A phenylalanine in a loop is the landmark of this site on 5-formyltetrahydrofolate cyclo-ligase from Bacillota. The site also takes in a helix rich in arginine and lysine, and the binder is a three-helix miniprotein of 70 residues. All structures and binding outcomes here come from computation, not experiment.

Target: MQITDIRIYKTTLRNKYKQMRRDMPPSVKVQHDDSIRRRVQSLYQYKNAKTLLTFVSTDIEVDTRILIADALKNGKRVAVPRCIDGTREMEFYLIKSLDDLAPRTFGVLEPDPERSELLTDFSDSICIVPGLAFDFAGYRLGYGKGYYDRFLSRYPQTKVGIVYSSCMTQRLQHGRYDVAVDLLVTERYLRKVNSPSRFSQRR

Starting binder: MDPAEKLMIEFLEIYAKNPNSKRAKLYLIFFILFVEEYLYMKKNGKSGRIFREAYEEFKEVVKEFKEEVK

Folding the sequences together gives this model.
């Protein structure tokens, strides 16, 4: 088996979608991010959730910083991820503002476990899931380490993938243990994923 | 020295001694792709989760290359 060849294919595909995002004009990105945020905020699963789990966006990702600020202002709890060094595990910590985040290796902003409470009860929550691309079955092209697939395998609430419509594709290769999201939101549409959970289909 | 630059130097040292090993050309492609991400990060003054993931992936590539030429 040539695992390295599969890995180069995936890296090349990731670089394609990274470049598409880097080429997006800033004014278009602002419009798309705003449309995606408004669609997320329109979901009854979002409106009813007491806790929002979300990534903190980088410059080419769909913006989550406005969503985070709005959620906190409206009385929701917000939890953001911290990767556990030396593992593929990540944990979510409650924040009171984006100012609770501190830079780690390569300037990644993550919560400080000494100052922020670990989220352990996922009741009444919704999770916003990043990806460079998604397919229409709800599988994502992530950044390589599979942090979200590992976390989502044990996350019991609604999973919402956010992505630009230009980064949607018909089919992505996915592993046996990869987890599909429940809803897909782009600047053009909101879509319920029609397949049964793929996690439950395989043993 | 920057951990990414240390990793690039480590790769180049292995490659210089083993340019004809079985998968050396494939590993060089990974190196080139990683340098491209590094230069983007330096040019734009931004890094973050996307670059950290690329760094960790390339670290595994260097580890694999070491095992091949061991």
């Amino acid at each position: 088996m040539q695992i390295t060849d599969i890995r180069i294919y995936k890296t090349t595909l990731r670089n394609k979608y990274k470049q598409m995002r880097r080429d997006m004009p800033p004014s278009v990105k602002v419009q798309h991010d705003d449309s995606i945020r408004r669609r997320v905020q329109s979901l009854y699963q979002y409106k009813n959730a007491k806790t929002l789990l979300t990534f903190v966006s980088t410059d080419i990702e769909v913006d989550t910083r406005i969503l985070i600020a709005d959620a906190l202002k409206n009385g929701k709890r917000v939890a953001v991820p911290r990767c556990i060094d030396g593992t593929r595990e990540m944990e979510f910590y409650l924040i009171k503002s984006l100012d609770d985040l501190a830079p780690r290796t390569f300037g990644v902003l993550e919560p400080d476990p000494e100052r922020s409470e670990l989220l352990t009860d996922f009741s009444d929550s919704i999770c916003i899931v990043p990806g460079l691309a998604f397919d229409f079955a709800g599988y994502r092209l992530g950044y390589g380490k599979g942090y979200y697939d590992r976390f989502l395998s044990r996350y019991p609430q609604t999973k919402v993938g956010i992505v630009y419509s230009s980064c949607m594709t018909q089919r992505l290769q996915h592993g046996r243990y990869d987890v599909a999201v429940d809803l897909l939101v782009t600047e053009r549409y909101l879509r319920k994923v029609n397949s049964p959970s793929r996690f439950s289909q395989r043993r | 020295m920057d951990p990414a630059e240390k990793l690039m130097i480590e790769f180049l040292e292995i490659y210089a001694k083993n340019p004809n090993s079985k998968r050396a050309k494939l590993y060089l492609i990974f190196f080139i792709l990683f340098v491209e991400e590094y230069l983007y990060m330096k040019k734009n003054g931004k890094s973050g989760r996307i670059f950290r993931e690329a760094y960790e992936e390339f670290k595994e590539v260097v580890k694999e290359f070491k095992e091949e030429v061991k």

Each mutant is made from, and compared with, the best design so far.

## Mutant 1: F30L

F30L, in helix 2, has a neutral predicted effect and is not kept. Leucine loses the ring's contact with target Thr4 but still lies against Arg7 and Ile8, suggesting that a smaller hydrophobic group suffices.

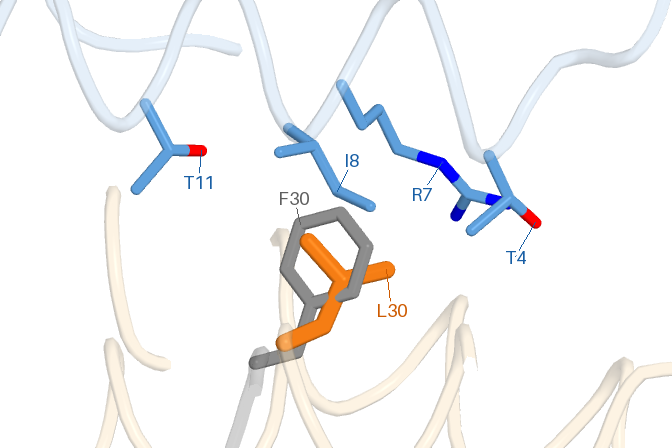
F30L beside target Thr4, Arg7, Ile8 and Thr11, with the old side chain gray, the new orange and the target's residues blue. Dashes in these pictures mark polar contacts in a single prediction; the text follows the consensus of the predictions, so the two can differ.

## Mutant 2: E60D

In helix 3, E60D makes no predicted difference. Glutamate only grazes target Arg7, whereas aspartate forms a salt bridge with Lys145. The contacts do not explain why this brings no gain.

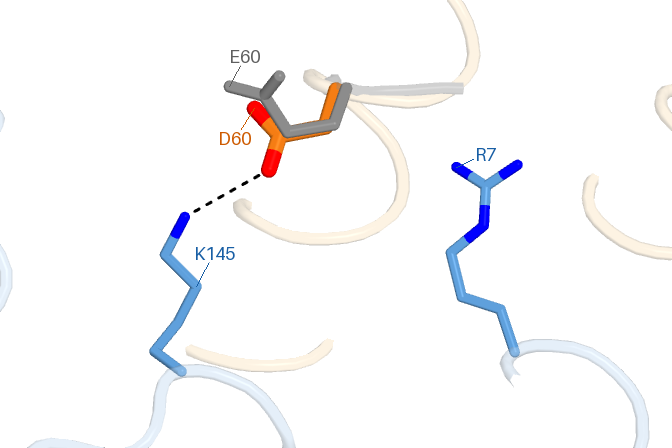
E60D with target Arg7 and Lys145.

## Mutant 3: Y27R

The predicted effect of Y27R, in helix 2, is neutral. Tyrosine merely brushes target Thr4 and arginine finds no lasting partner, so little seems at stake.

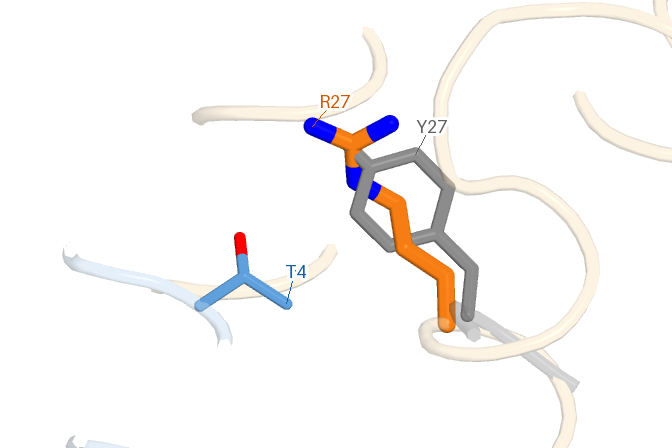
Y27R near target Thr4.

## Mutant 4: Helices 2 and 3

F30M, E37K, R49M and E57Q together have a strongly negative predicted effect, and no reliable complex is modelled. Three of the replaced residues make salt bridges: binder Glu37 with target Lys18 and Arg22, Arg49 with target Glu61, and Glu57 with target Arg14. Losing these pairs and setting a lysine opposite two positive charges is a plausible cause, though no mutation is isolated.

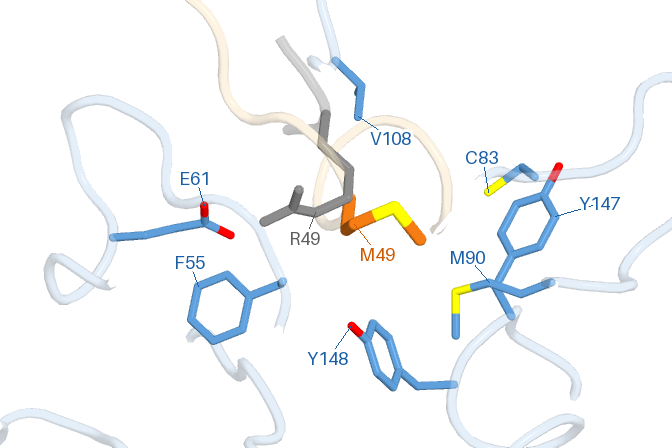
R49M amid target residues including Phe55, Glu61 and Val108.

## Mutant 5: Helix 2 and the following loop

For L33M, E37Q, Y40F and S47N, the predicted effect is neutral. Binder Gln37 trades its salt bridges for a hydrogen bond to target Lys18, and Asn47 leaves target Phe106 for Thr58 and Leu109. Binder Met33 and Phe40 reach target Ile8 and Ile60, respectively, and this added packing may offset the losses.

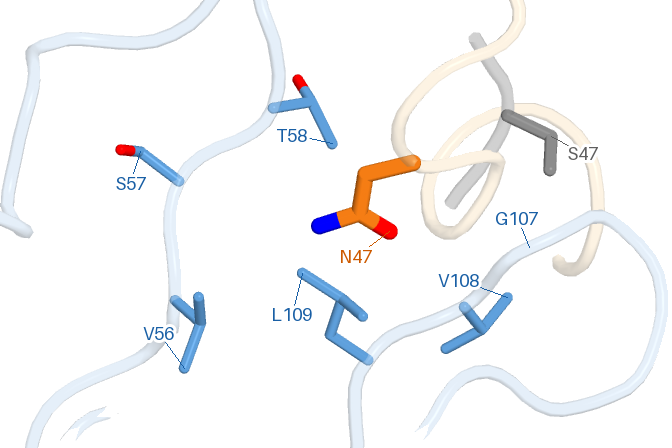
S47N near target Thr58 and Leu109, with the old binder laid onto the new pose.

## Mutant 6: Positions 2, 50 and 52

D2E, I50V and R52K leave predicted binding about level. Binder position 2 has no steady partner either way. In helix 3, Val50 loses target Tyr143 and Lys52 lacks arginine's salt bridge to target Glu110. Both preserve their other packing, which may be enough.

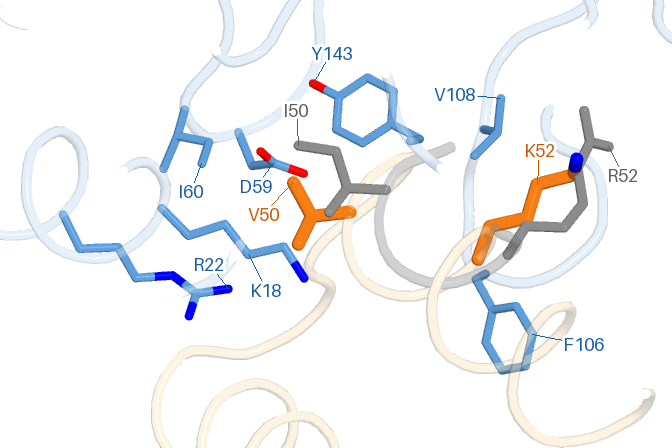
I50V and R52K with target Lys18, Ile60, Phe106, Val108 and Tyr143.

## Mutant 7: Positions 40, 48 and 52

Combining Y40F, G48V and R52V has a negative predicted effect. Binder Gly48 makes a backbone hydrogen bond with target Phe106, which valine replaces with packing, perhaps because a branched residue reshapes the loop. Val52 loses target Phe106 and Glu110, while Phe40 loses target Arg22. Y40F also appears in a neutral mutant, so suspicion leans toward the valines.

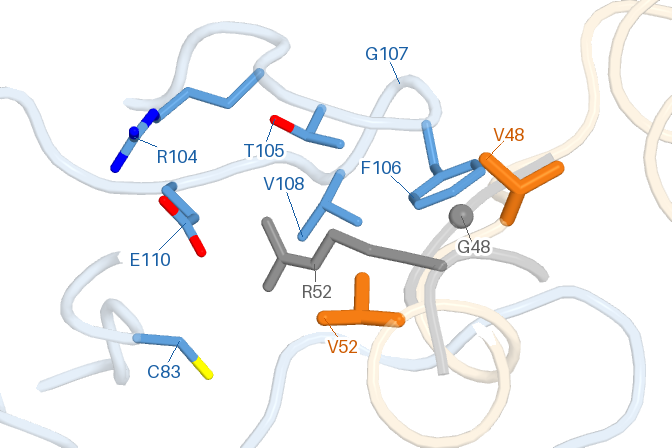
R52V and G48V around target Phe106, Gly107, Val108 and Glu110.

## Mutant 8: Positions 30, 33 and 46

With F30Q, L33H and K46H, the prediction is essentially unchanged. Binder Gln30 and His33 form hydrogen bonds to target Thr11 and Asn15, respectively. These may balance losses in the binder's loop, where His46 gives up target Asp59 and Gly48 no longer bonds to target Phe106.

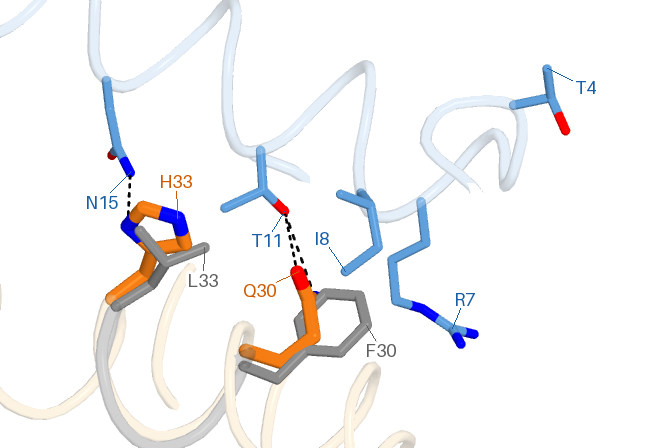
F30Q and L33H along target Arg7, Ile8, Thr11 and Asn15.

## Mutant 9: A4P

A4P, early in helix 1, is neutral in predicted effect, and the start remains the best design so far. Proline, often tolerated in a helix's first turn, touches target Phe106 as alanine does.

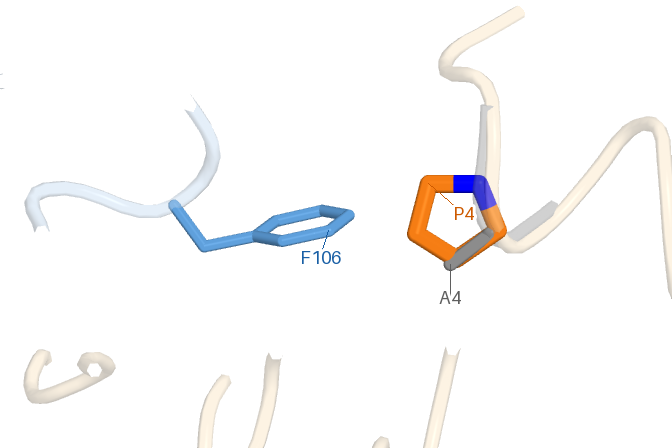
A4P beside target Phe106.

## Mutant 10: Across the binder

A4E, F30Y, S47T and E56L have a positive predicted effect, and all are carried forward. Binder Tyr30 adds hydrogen bonds to target Arg7 and the backbone of Ile8, while Thr47 keeps serine's bond to the backbone of target Phe106. Glu4 only skims that residue, and Leu56 loses target Lys145. The tyrosine hydroxyl is a tempting explanation, but the gain belongs to the set.

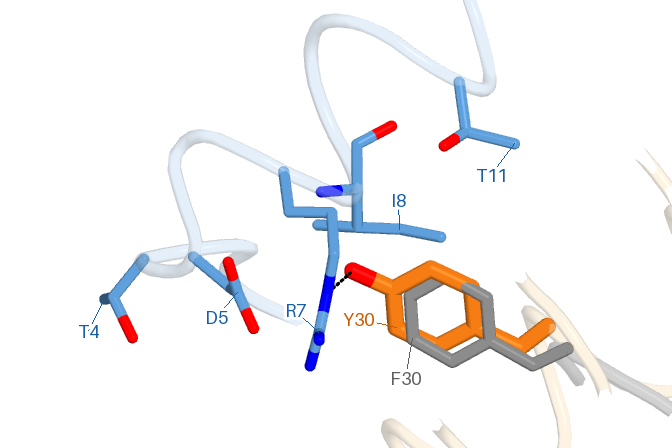
F30Y with target Thr4, Asp5, Arg7, Ile8 and Thr11.

## Mutant 11: Positions 30, 51 and 61

The predicted effect of Y30F, F51M and V61W is negative. Binder Phe30 retains packing but loses tyrosine's hydrogen bonds. Met51 still meets target Phe106, now without a ring, and Trp61 adds bulk against target Arg7. Any of these could contribute, and none is kept.

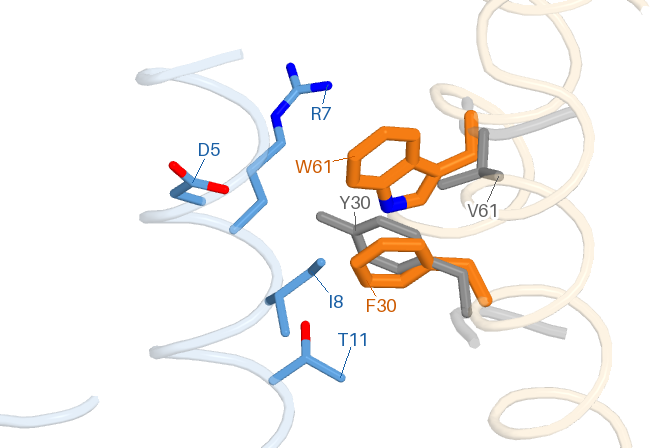
Y30F and V61W near target Asp5, Arg7, Ile8 and Thr11.

## Mutant 12: E37D

E37D has a positive predicted effect and joins the best design so far. Aspartate, one methylene shorter, keeps the salt bridges to target Lys18 and Arg22. Nearby, new hydrogen bonds link binder Glu36 to target Asn15 and binder Tyr40 to target Asp59. The shorter acid may let helix 2 settle closer while still matching the charge.

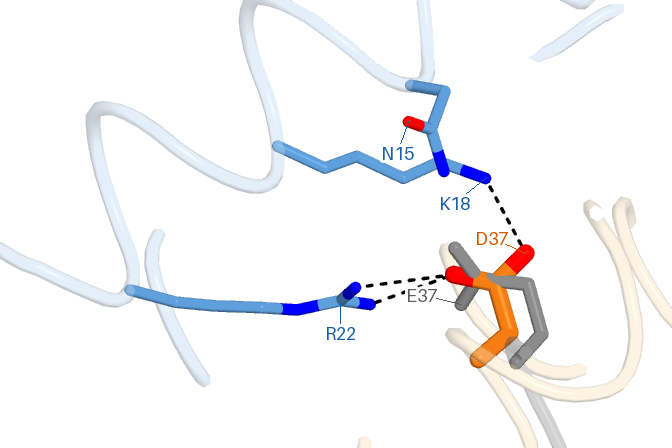
E37D facing target Asn15, Lys18 and Arg22.

## Mutant 13: Positions 30, 40, 50 and 52

Y30E, Y40L, I50S and R52L give a large negative predicted effect, with no trustworthy placement of the binder. Beforehand, Ile50 nestles among target Lys18, Ile60 and Tyr143, Arg52 pairs with target Glu110, and both binder tyrosines make hydrogen bonds. Serine probably fills the space at 50 poorly, and leucine cannot form a salt bridge, but the individual costs are unknown.

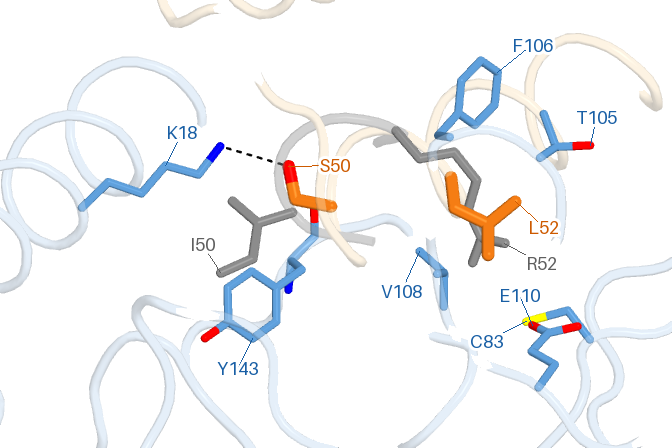
I50S and R52L with target Lys18, Phe106, Glu110 and Tyr143.

## Mutant 14: The start of helix 2

For R23I, L26S and Y30L, the predicted effect is positive, and all three are kept. Replacing binder Arg23 removes a salt bridge to target Asp5, but also a positive charge close to target Arg7. Ser26 barely reaches the target, and Leu30 rests on target Arg7 and Ile8 without hydrogen bonds. Binder Leu33 gains contacts with target Thr12 and Asn15. Reduced repulsion or a reseated helix may outweigh the lost bonds.

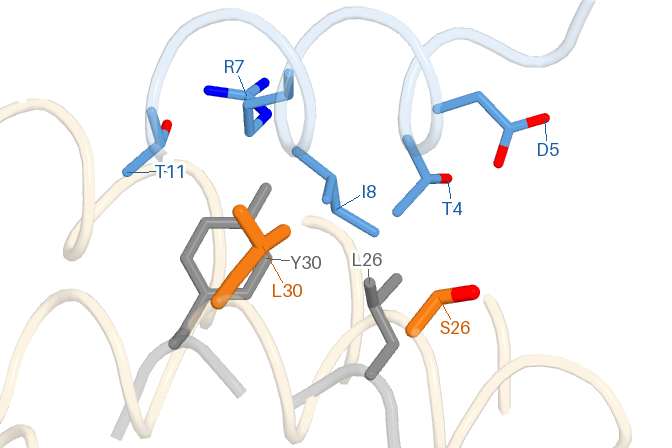
Y30L and L26S beside target Thr4, Asp5, Arg7 and Ile8.

## Mutant 15: D37Y

D37Y is predicted to be neutral, so aspartate stays. Tyrosine lies against target Lys18 but forfeits the salt bridges. New contacts elsewhere, including binder Glu57 with target Arg14, may compensate, so an acid at 37 appears not to be essential.

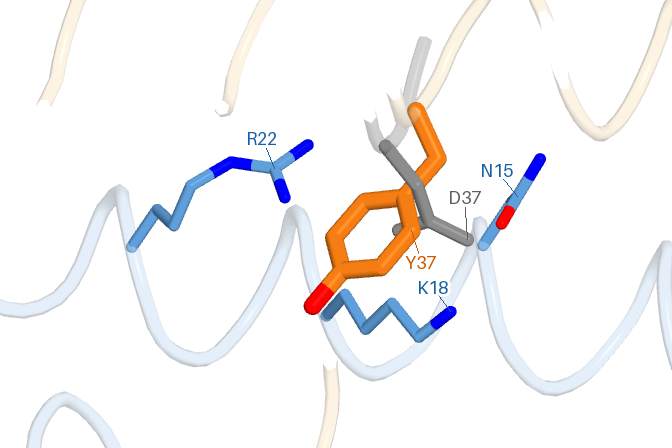
D37Y facing target Asn15, Lys18 and Arg22.

## Mutant 16: Positions 33, 46, 51 and 61

L33T, K46S, F51Y and V61Q are strongly negative in predicted effect. Binder Ser46 and Tyr51 both leave target Phe106, forming hydrogen bonds to Asp59 and Arg22, respectively. Thr33 loses target Thr12 and its backbone bond to Asn15, while Gln61 still touches target Arg7. Poorer packing around the target's phenylalanine and threonine's weaker preference for helices are both possible causes.

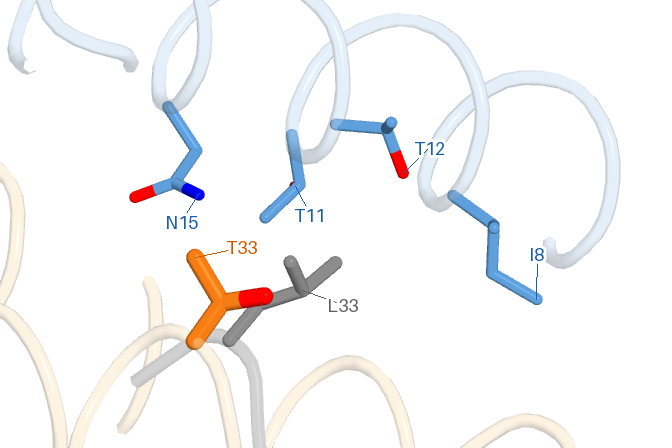
L33T with target Ile8, Thr11, Thr12 and Asn15.

## What the predictions favor

The best design overall is mutant 14, predicted to bind far better than the start. It carries A4E, R23I, L26S, F30L, E37D, S47T and E56L.

Final binder: MDPEEKLMIEFLEIYAKNPNSKIAKSYLILFILFVEDYLYMKKNGKTGRIFREAYLEFKEVVKEFKEEVK

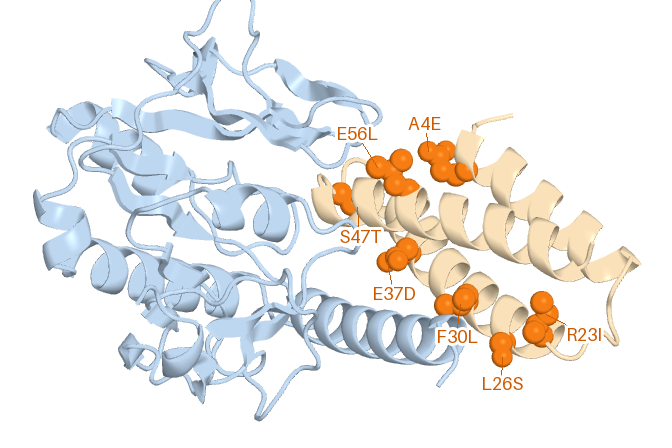
The final complex, with the target pale blue, the binder pale orange and side chains that differ from the start as orange spheres.

Around target Phe106, the predictions favor a close enclosure: binder Gly48 supplies a backbone hydrogen bond, while Lys46, Phe51 and Arg52 supply packing. A long basic residue suits binder position 52, near target Glu110, and a branched hydrophobic one suits position 50, against target Lys18 and Ile60.

Along the target's helix, the favored design lays leucines 30 and 33 over the stretch from target Arg7 to Asn15, though some polar replacements are tolerated. Acids meet the positive charges: binder Glu57 and Glu64 at target Arg7, and binder Asp37, preferred to glutamate, at target Lys18 and Arg22.

The predictions disfavor combinations that strip several salt bridges, put small or uncharged residues at binder positions 50 and 52 in place of their hydrophobic and basic ones, or draw side chains away from target Phe106. These warnings come from grouped mutations, so they apply more firmly to the combinations than to any single residue.